# Designing a minibinder against a muconolactone isomerase domain

The target is a bacterial protein containing a muconolactone isomerase domain. Its binding site combines a loop rich in alanine and proline, the helix that follows it, and a turn between two strands.

Target sequence: MQFMVSINLNPEKAKAAPSKDLAEAEAQVVRGFYMDGLVRQIWVRADGSGAIILAEAESAEIAAKQLAELPLVREGILLAPEVVALAPYFGFAPRA

The binder is a 64-residue minibinder with three helices.

Starting sequence: SDYREREEELKEEFLERMEERGAEDLDEAYDIAQEIAEEAESPYELFFYWITLIGFAYFYLANQ

Structure prediction before any mutation:
Amino acid sequence: MQFMVSINLNPEKAKAAPSKDLAEAEAQVVRGFYMDGLVRQIWVRADGSGAIILAEAESAEIAAKQLAELPLVREGILLAPEVVALAPYFGFAPRA
Amino acid sequence: SDYREREEELKEEFLERMEERGAEDLDEAYDIAQEIAEEAESPYELFFYWITLIGFAYFYLANQ
Repeated sequence: MQFMVSINLNPEKAKAAPSKDLAEAEAQVVRGFYMDGLVRQIWVRADGSGAIILAEAESAEIAAKQLAELPLVREGILLAPEVVALAPYFGFAPRA
Repeated sequence: SDYREREEELKEEFLERMEERGAEDLDEAYDIAQEIAEEAESPYELFFYWITLIGFAYFYLANQ
């Protein structure tokens, strides 16, 4: 089942750029989630306000729980993931 | 205004600082990117600068 996940910057905690080690840890966790199939696609919002993830999981609760383990979320620099369930677009069905 | 125009300005500033220091590796590139990002006036601007430059640093060094 697929989900749109929004992860928002916490402006109260984002006072300095993350360290190289923290940034690398975040990248490696995201890569692992990509290899495991939890993260199908990830984007950063162009205004610096956070990230958007296309997630694949058994439930919204599982997606939120696993994505809360992201190092930047654990540090509070990013807020808790917000999850919306998705369905396929019906208009792409074959037509006469 | 335009995020694309601001991205290009940031990349040019990054490359200028890389050249001025003779910087050639990821550690030096990270330091420069963090320095530029920390000149930002707000947390959202800081993260926009940081995201833009970290991504560009990896791309730039991979193509050297």

All structures and binding outcomes described here are predictions, with no affinity measurements behind them. Each mutant is compared with the parent, meaning the best design so far, and every edit is made in the binder.

## 1. L26R+Y44E

Predicted binding is reduced by L26R+Y44E, and the starting design remains the parent. Binder L26, in helix 2, rests against target K20, while binder Y44, in helix 3, covers target L9, P11 and S49. The mutant cannot be placed reliably, so its contacts are unknown. Arginine may be unwelcome beside a lysine, and glutamate may be a poor cover for a largely nonpolar patch.

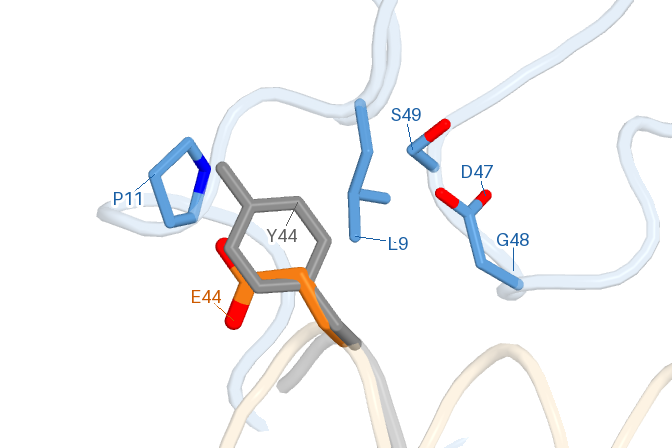
Y44E beside target L9, P11 and S49, with the old side chain in gray, the new one in orange and target residues in blue. Throughout, dashed lines are the polar contacts of just the one model drawn; the text counts only contacts that most of the models share.

## 2. Y3W+L46A

With Y3W+L46A, computed binding goes down sharply, and neither edit is kept. In the parent, Y3 of helix 1 lies against target A46 and D47 in the turn, and L46 of helix 3 meets target A16 and A17 in the loop. No dependable arrangement emerges for the mutant. Alanine may be too short to reach the loop, although the bulkier tryptophan could also contribute.

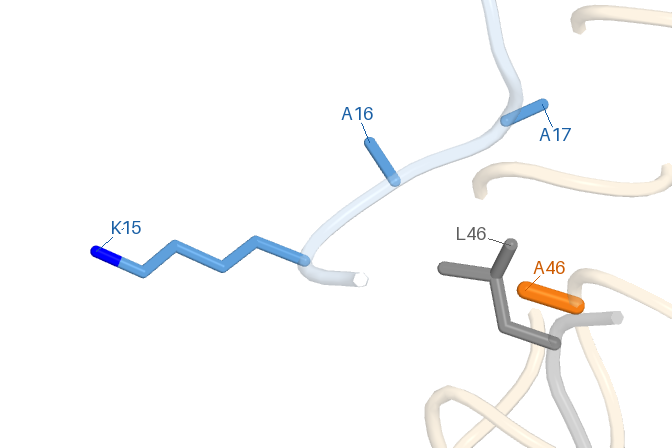
L46A near target K15, A16 and A17.

## 3. R17K+L26F

The pair R17K+L26F is predicted to be helpful, and this mutant becomes the parent. Binder position 17, in helix 1, has no lasting contact with the target as either residue. Binder F26 lies against target K20, as leucine did. The new contacts come from binder Y30, one helical turn away, which now touches target S19 and forms hydrogen bonds to the backbone of target P18 and S19. The phenyl ring may settle helix 2 more favorably along the lysine's hydrocarbon stem, but the two edits are not tested separately.

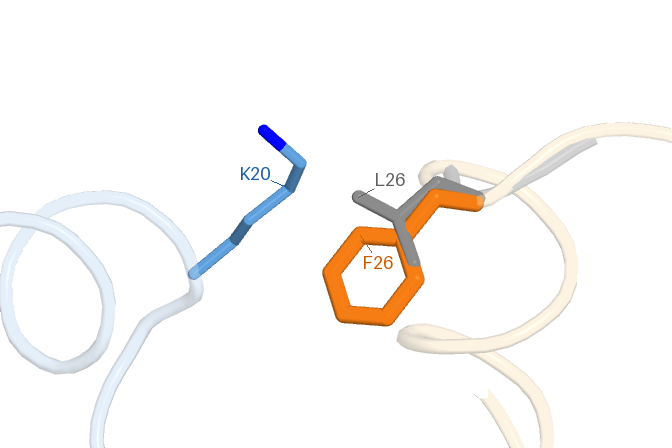
L26F beside target K20.

## 4. Y3W+L46A

On the new parent, Y3W+L46A again greatly reduces predicted binding and is discarded. This time the contacts can be read. Binder W3 touches target A46, whereas tyrosine touched target D47. Shortening binder L46 removes its contacts with target A16 and A17. Binder E38 also loses both its contact with target A16 and its hydrogen bond to the backbone of target A17. This suggests that the leucine supports a wider grip on the loop, though tryptophan may share the blame.

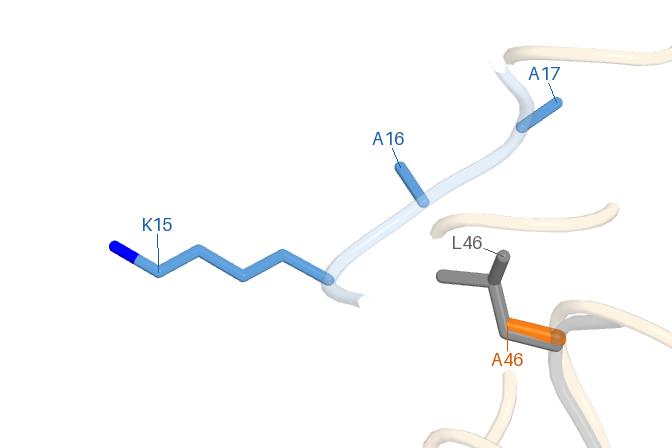
L46A and the target loop residues K15, A16 and A17.

## 5. Y30F+Y58R

Computed binding goes down with Y30F+Y58R, so the parent stays. Binder F30 still touches target S19 and K20, but it lacks the hydroxyl needed for hydrogen bonds to the backbone of target P18 and S19, and it no longer meets target A23. Binder F26 and D27 also lose their packing against target K20, as does binder E38 against target A16. Binder position 58, in helix 3, only grazes target E24 before and after, making the missing hydroxyl the likelier cause.

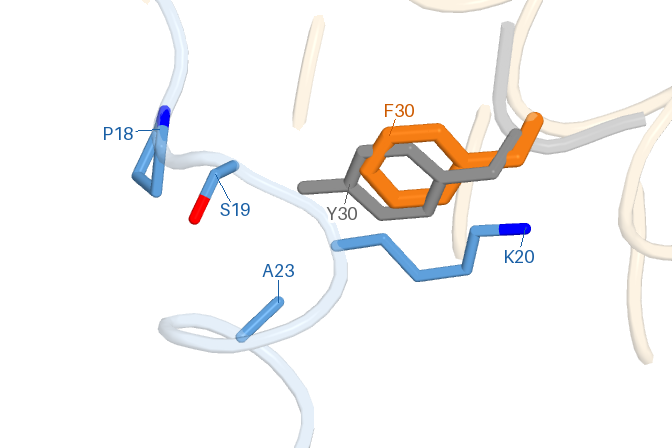
Y30F among target P18, S19, K20 and A23.

## 6. Y3K+Y30M

Y3K+Y30M is predicted to be very harmful and is not carried forward. The parent sets Y3 against target D47 and uses Y30 for both packing and hydrogen bonding where the target's loop enters its helix. The mutant's placement is too uncertain to describe. Methionine cannot replace the tyrosine's hydrogen bonds, and exchanging two rigid rings for flexible chains plausibly loosens both regions.

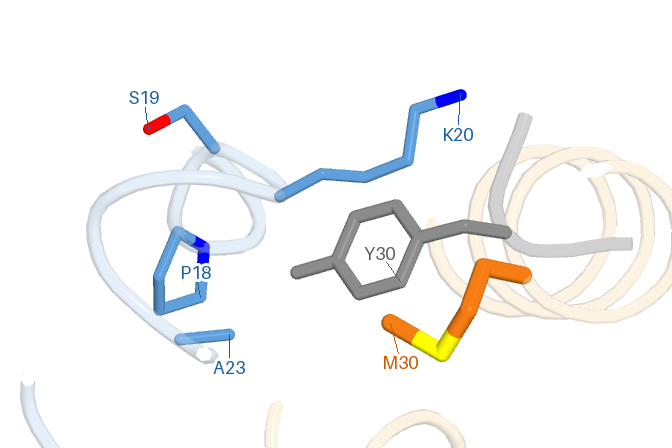
Y30M with target P18, S19, K20 and A23.

## 7. Y3F+I54V

Predicted binding is improved by Y3F+I54V, and both edits pass into the parent. Binder F3 keeps the contact with target D47, adds target G48, and makes a backbone-to-backbone hydrogen bond with target A46. Removing the hydroxyl may let the main chain fit the turn more closely. Nearby, binder Y44 gains target G48 and binder F47 gains target G50, while binder E38 shifts its packing from target A16 to A17. Binder position 54, in helix 3, makes no persistent contact in either form, although an indirect contribution remains possible.

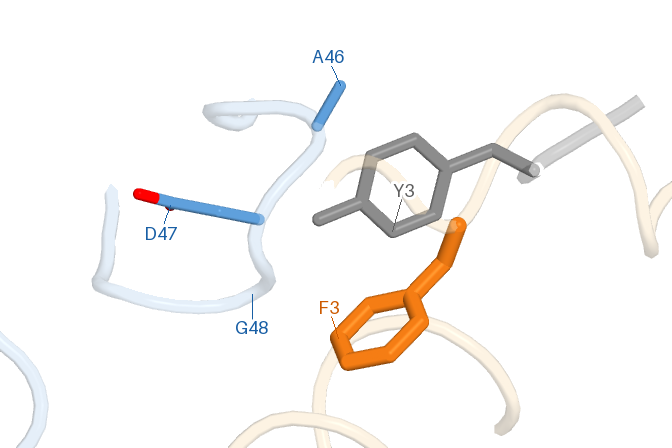
Y3F at target A46, D47 and G48.

## 8. W50F+I51L

The helix 3 edits W50F+I51L reduce predicted binding, and both are dropped. Binder W50 spans target A17, P18, A23 and L72, but the smaller phenylalanine reaches only the first two. Binder position 51 touches target V44 as either isoleucine or leucine. Farther along, a hydrogen bond present in the parent between binder Y58 and target E24 disappears. The pattern suggests that this nonpolar surface suits the full breadth of tryptophan, without excluding an effect of leucine.

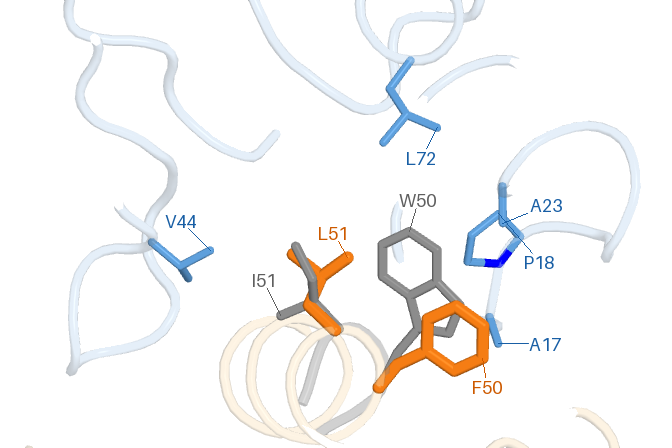
W50F+I51L with target A17, P18, A23, V44 and L72.

## 9. R4K+L46Q

Computed binding goes down steeply with R4K+L46Q, leaving the parent in place. Before the edits, binder R4 in helix 1 contacts target A46, and binder L46 contacts target K15 and A16. Afterward, no trustworthy bound arrangement is found. Lysine preserves the charge of arginine, whereas glutamine puts a polar amide where a hydrocarbon met the loop. Chemistry therefore points toward L46Q, though the pair cannot prove it.

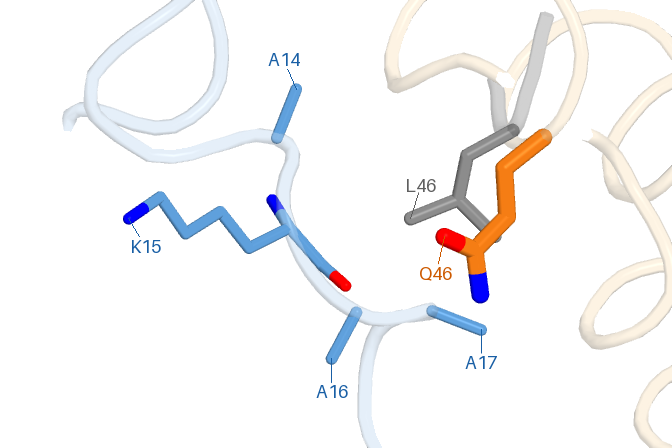
L46Q alongside target A14, K15, A16 and A17.

## 10. F3Y+Y44R

F3Y+Y44R is predicted to be harmful, and the parent is retained. The restored tyrosine touches target A46 and D47 but lacks the main-chain hydrogen bond seen with phenylalanine. Binder R44 gains a hydrogen bond to the backbone of target D47 while giving up the ring's contacts with target L9, P11, G48 and S49. Other packing shifts in both directions, including a loss between binder W50 and target A23. The new polar link seems a poor exchange for broad aromatic coverage.

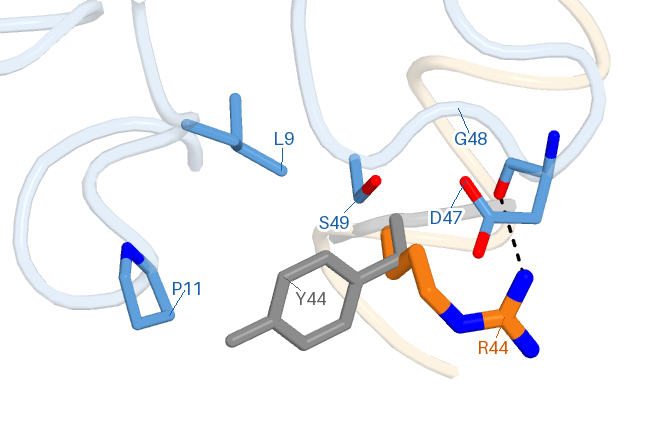
Y44R near target L9, P11, D47, G48 and S49.

## 11. E38D+I51T

With E38D+I51T, computed binding goes up, giving a new parent. Binder D38, in helix 2, keeps the hydrogen bond to the backbone of target A17 and moves its packing to target A16. Binder T51, branched like isoleucine but smaller and more polar, still meets target V44. Binder F26 gains target E24 and binder L46 gains target A17, while binder P43 loses target A14. The shorter side chains may allow a closer approach, but neither can be credited alone.

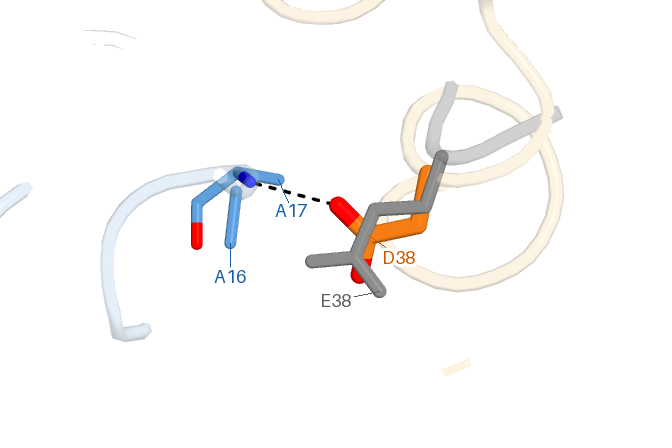
E38D beside target A16 and A17.

## 12. Y30E+Y58F

Predicted binding is greatly reduced by Y30E+Y58F, which is set aside. Binder E30 retains only the contact with target K20, losing the hydrogen bonds to the loop backbone. Binder F58 loses both the hydrogen bond and the packing that tyrosine made with target E24. Binder F26 also parts from target K20 and E24, and binder F3 loses its backbone hydrogen bond. A new salt bridge between binder D31 and target K20 apparently cannot make up for these losses.

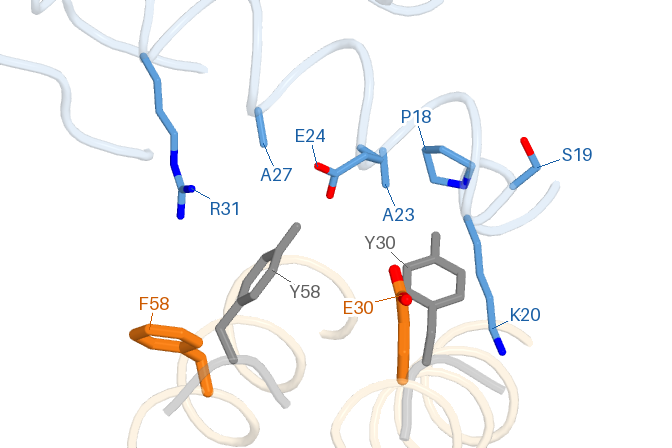
Y30E+Y58F with target P18, S19, K20, A23 and E24.

## 13. D38E+P43A

D38E+P43A sends computed binding down, so neither edit is adopted. Binder position 43, in helix 3, touches target P11 as either proline or alanine. The restored glutamate only brushes target A17, without aspartate's hydrogen bond there or its contact with target A16. Glutamate did make that bond in earlier parents, so length alone is no explanation. Aspartate may fit better in the present setting, or losing the rigid proline may alter the local geometry.

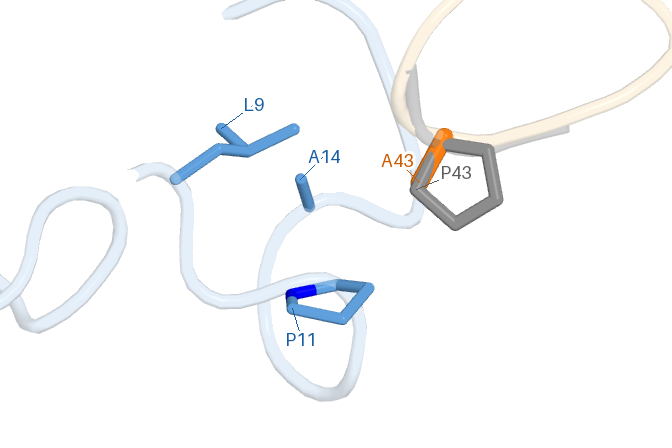
P43A near target L9, P11 and A14.

## 14. L46Y+Y58D

The combination L46Y+Y58D is predicted to be strongly harmful, and the parent stands. There, binder L46 fits against target K15, A16 and A17, and binder Y58 forms a hydrogen bond with target E24. The mutant yields no reliable complex. Tyrosine may be too bulky for the space beside the loop, while aspartate removes a long ring and could bring a negative charge near the target's glutamate.

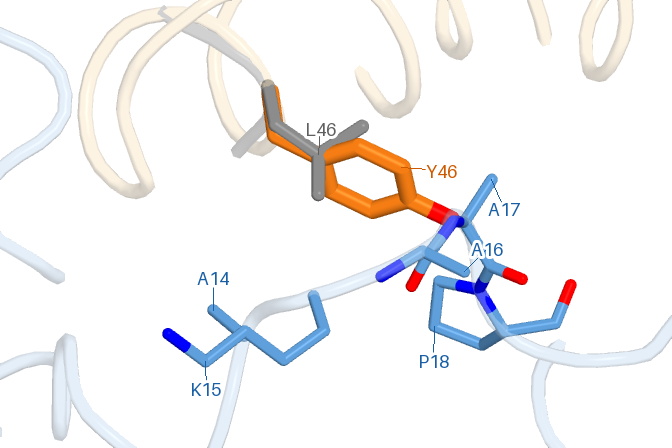
L46Y laid onto the parent's pose, beside target A14 through P18.

## 15. Q34D+L46V

Predicted binding is reduced with Q34D+L46V, and the edits are left behind. Binder Q34, in helix 2, forms hydrogen bonds to the backbone of target A17 and P18. Aspartate, which is shorter and lacks the amide donor, only skims target A17. Binder V46 keeps target K15 and A16 but misses A17, so both edits appear to loosen the same stretch of loop. Contacts also shift elsewhere, with binder F3 losing its backbone hydrogen bond and binder F26 leaving target E24.

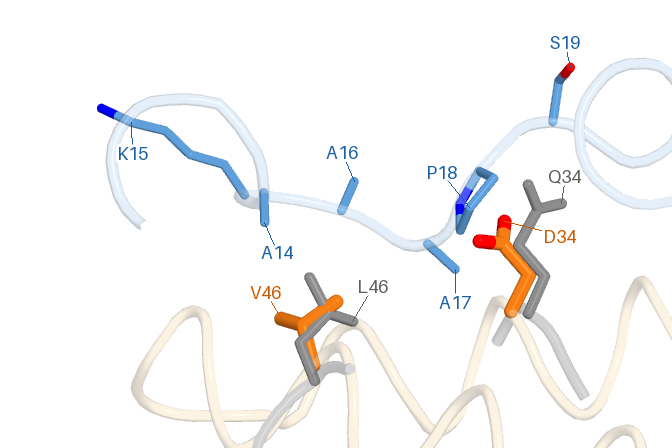
Q34D+L46V along target A14 through S19.

## 16. S1K+F48S

Computed binding goes down with S1K+F48S, and the parent is kept. Binder S1, at the chain's start, makes only glancing contact with target A46 and D47, and lysine makes none that persists. In helix 3, binder S48 replaces the ring's packing against target A46 with a hydrogen bond to that residue's backbone. Binder F3 now touches the same alanine but loses its hydrogen bond to it, and binder R4 loses contact with it. The F48 ring may help hold the binder in register at the turn.

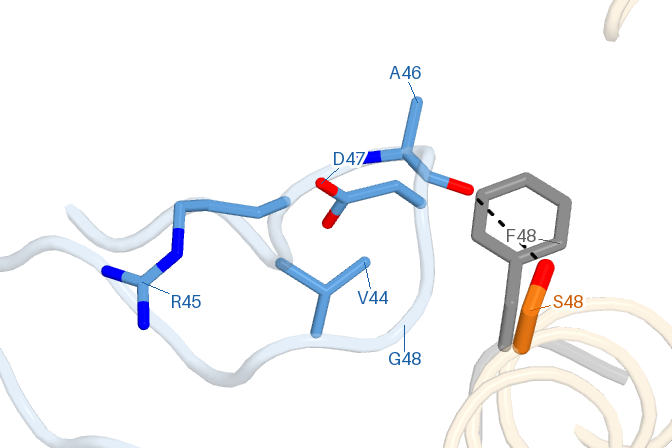
F48S beside target V44 through G48.

## The final design

The best design is mutant 11, which carries Y3F+R17K+L26F+E38D+I51T+I54V relative to the start. Its predicted binding is greatly improved over the starting design, and its interface is modelled with confidence.

Final sequence: SDFREREEELKEEFLEKMEERGAEDFDEAYDIAQEIADEAESPYELFFYWTTLVGFAYFYLANQ

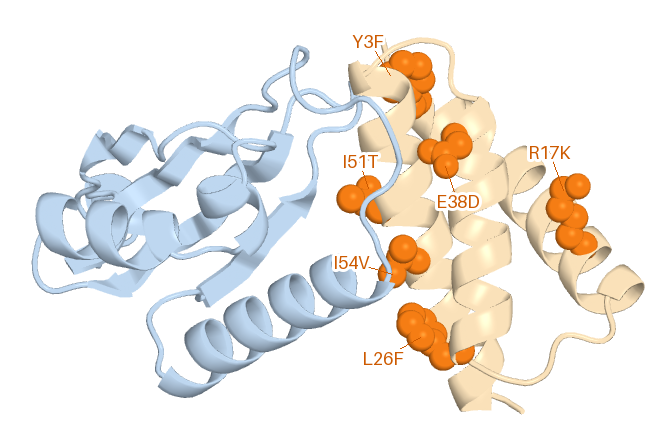
The whole final complex, with the target in pale blue, the binder in pale orange and side chains that differ from the start as orange spheres.

## What this target wants from a binder

The predictions favor hydrogen bonds to the target's exposed backbone, surrounded by closely fitted nonpolar side chains. Because every mutant carries two edits, preferences at single positions are inferences.

Along target A17 to S19, the favored backbone partners are tyrosine at binder position 30, glutamine at 34 and aspartate at 38, the last in company with threonine at 51. Binder position 46 appears to suit leucine, since every mutant with a smaller, larger or more polar residue there has lower computed binding. On the target helix, binder F26 and D27 engage target K20, and binder Y58 offers a hydroxyl to target E24.

Aromatic side chains carry much of the remaining interface. Phenylalanines at binder positions 3 and 48 meet the turn, binder Y44 and the unedited F47 cover the surface around target L9 and G48, and binder W50 reaches from the loop to target L72.

The predictions argue against shrinking the rings at binder positions 48 and 50, removing the hydroxyl at 30, or introducing charge at 30, 34, 44 or 58. They favor preserving broad packing and existing backbone hydrogen bonds over trading them for an isolated new polar contact.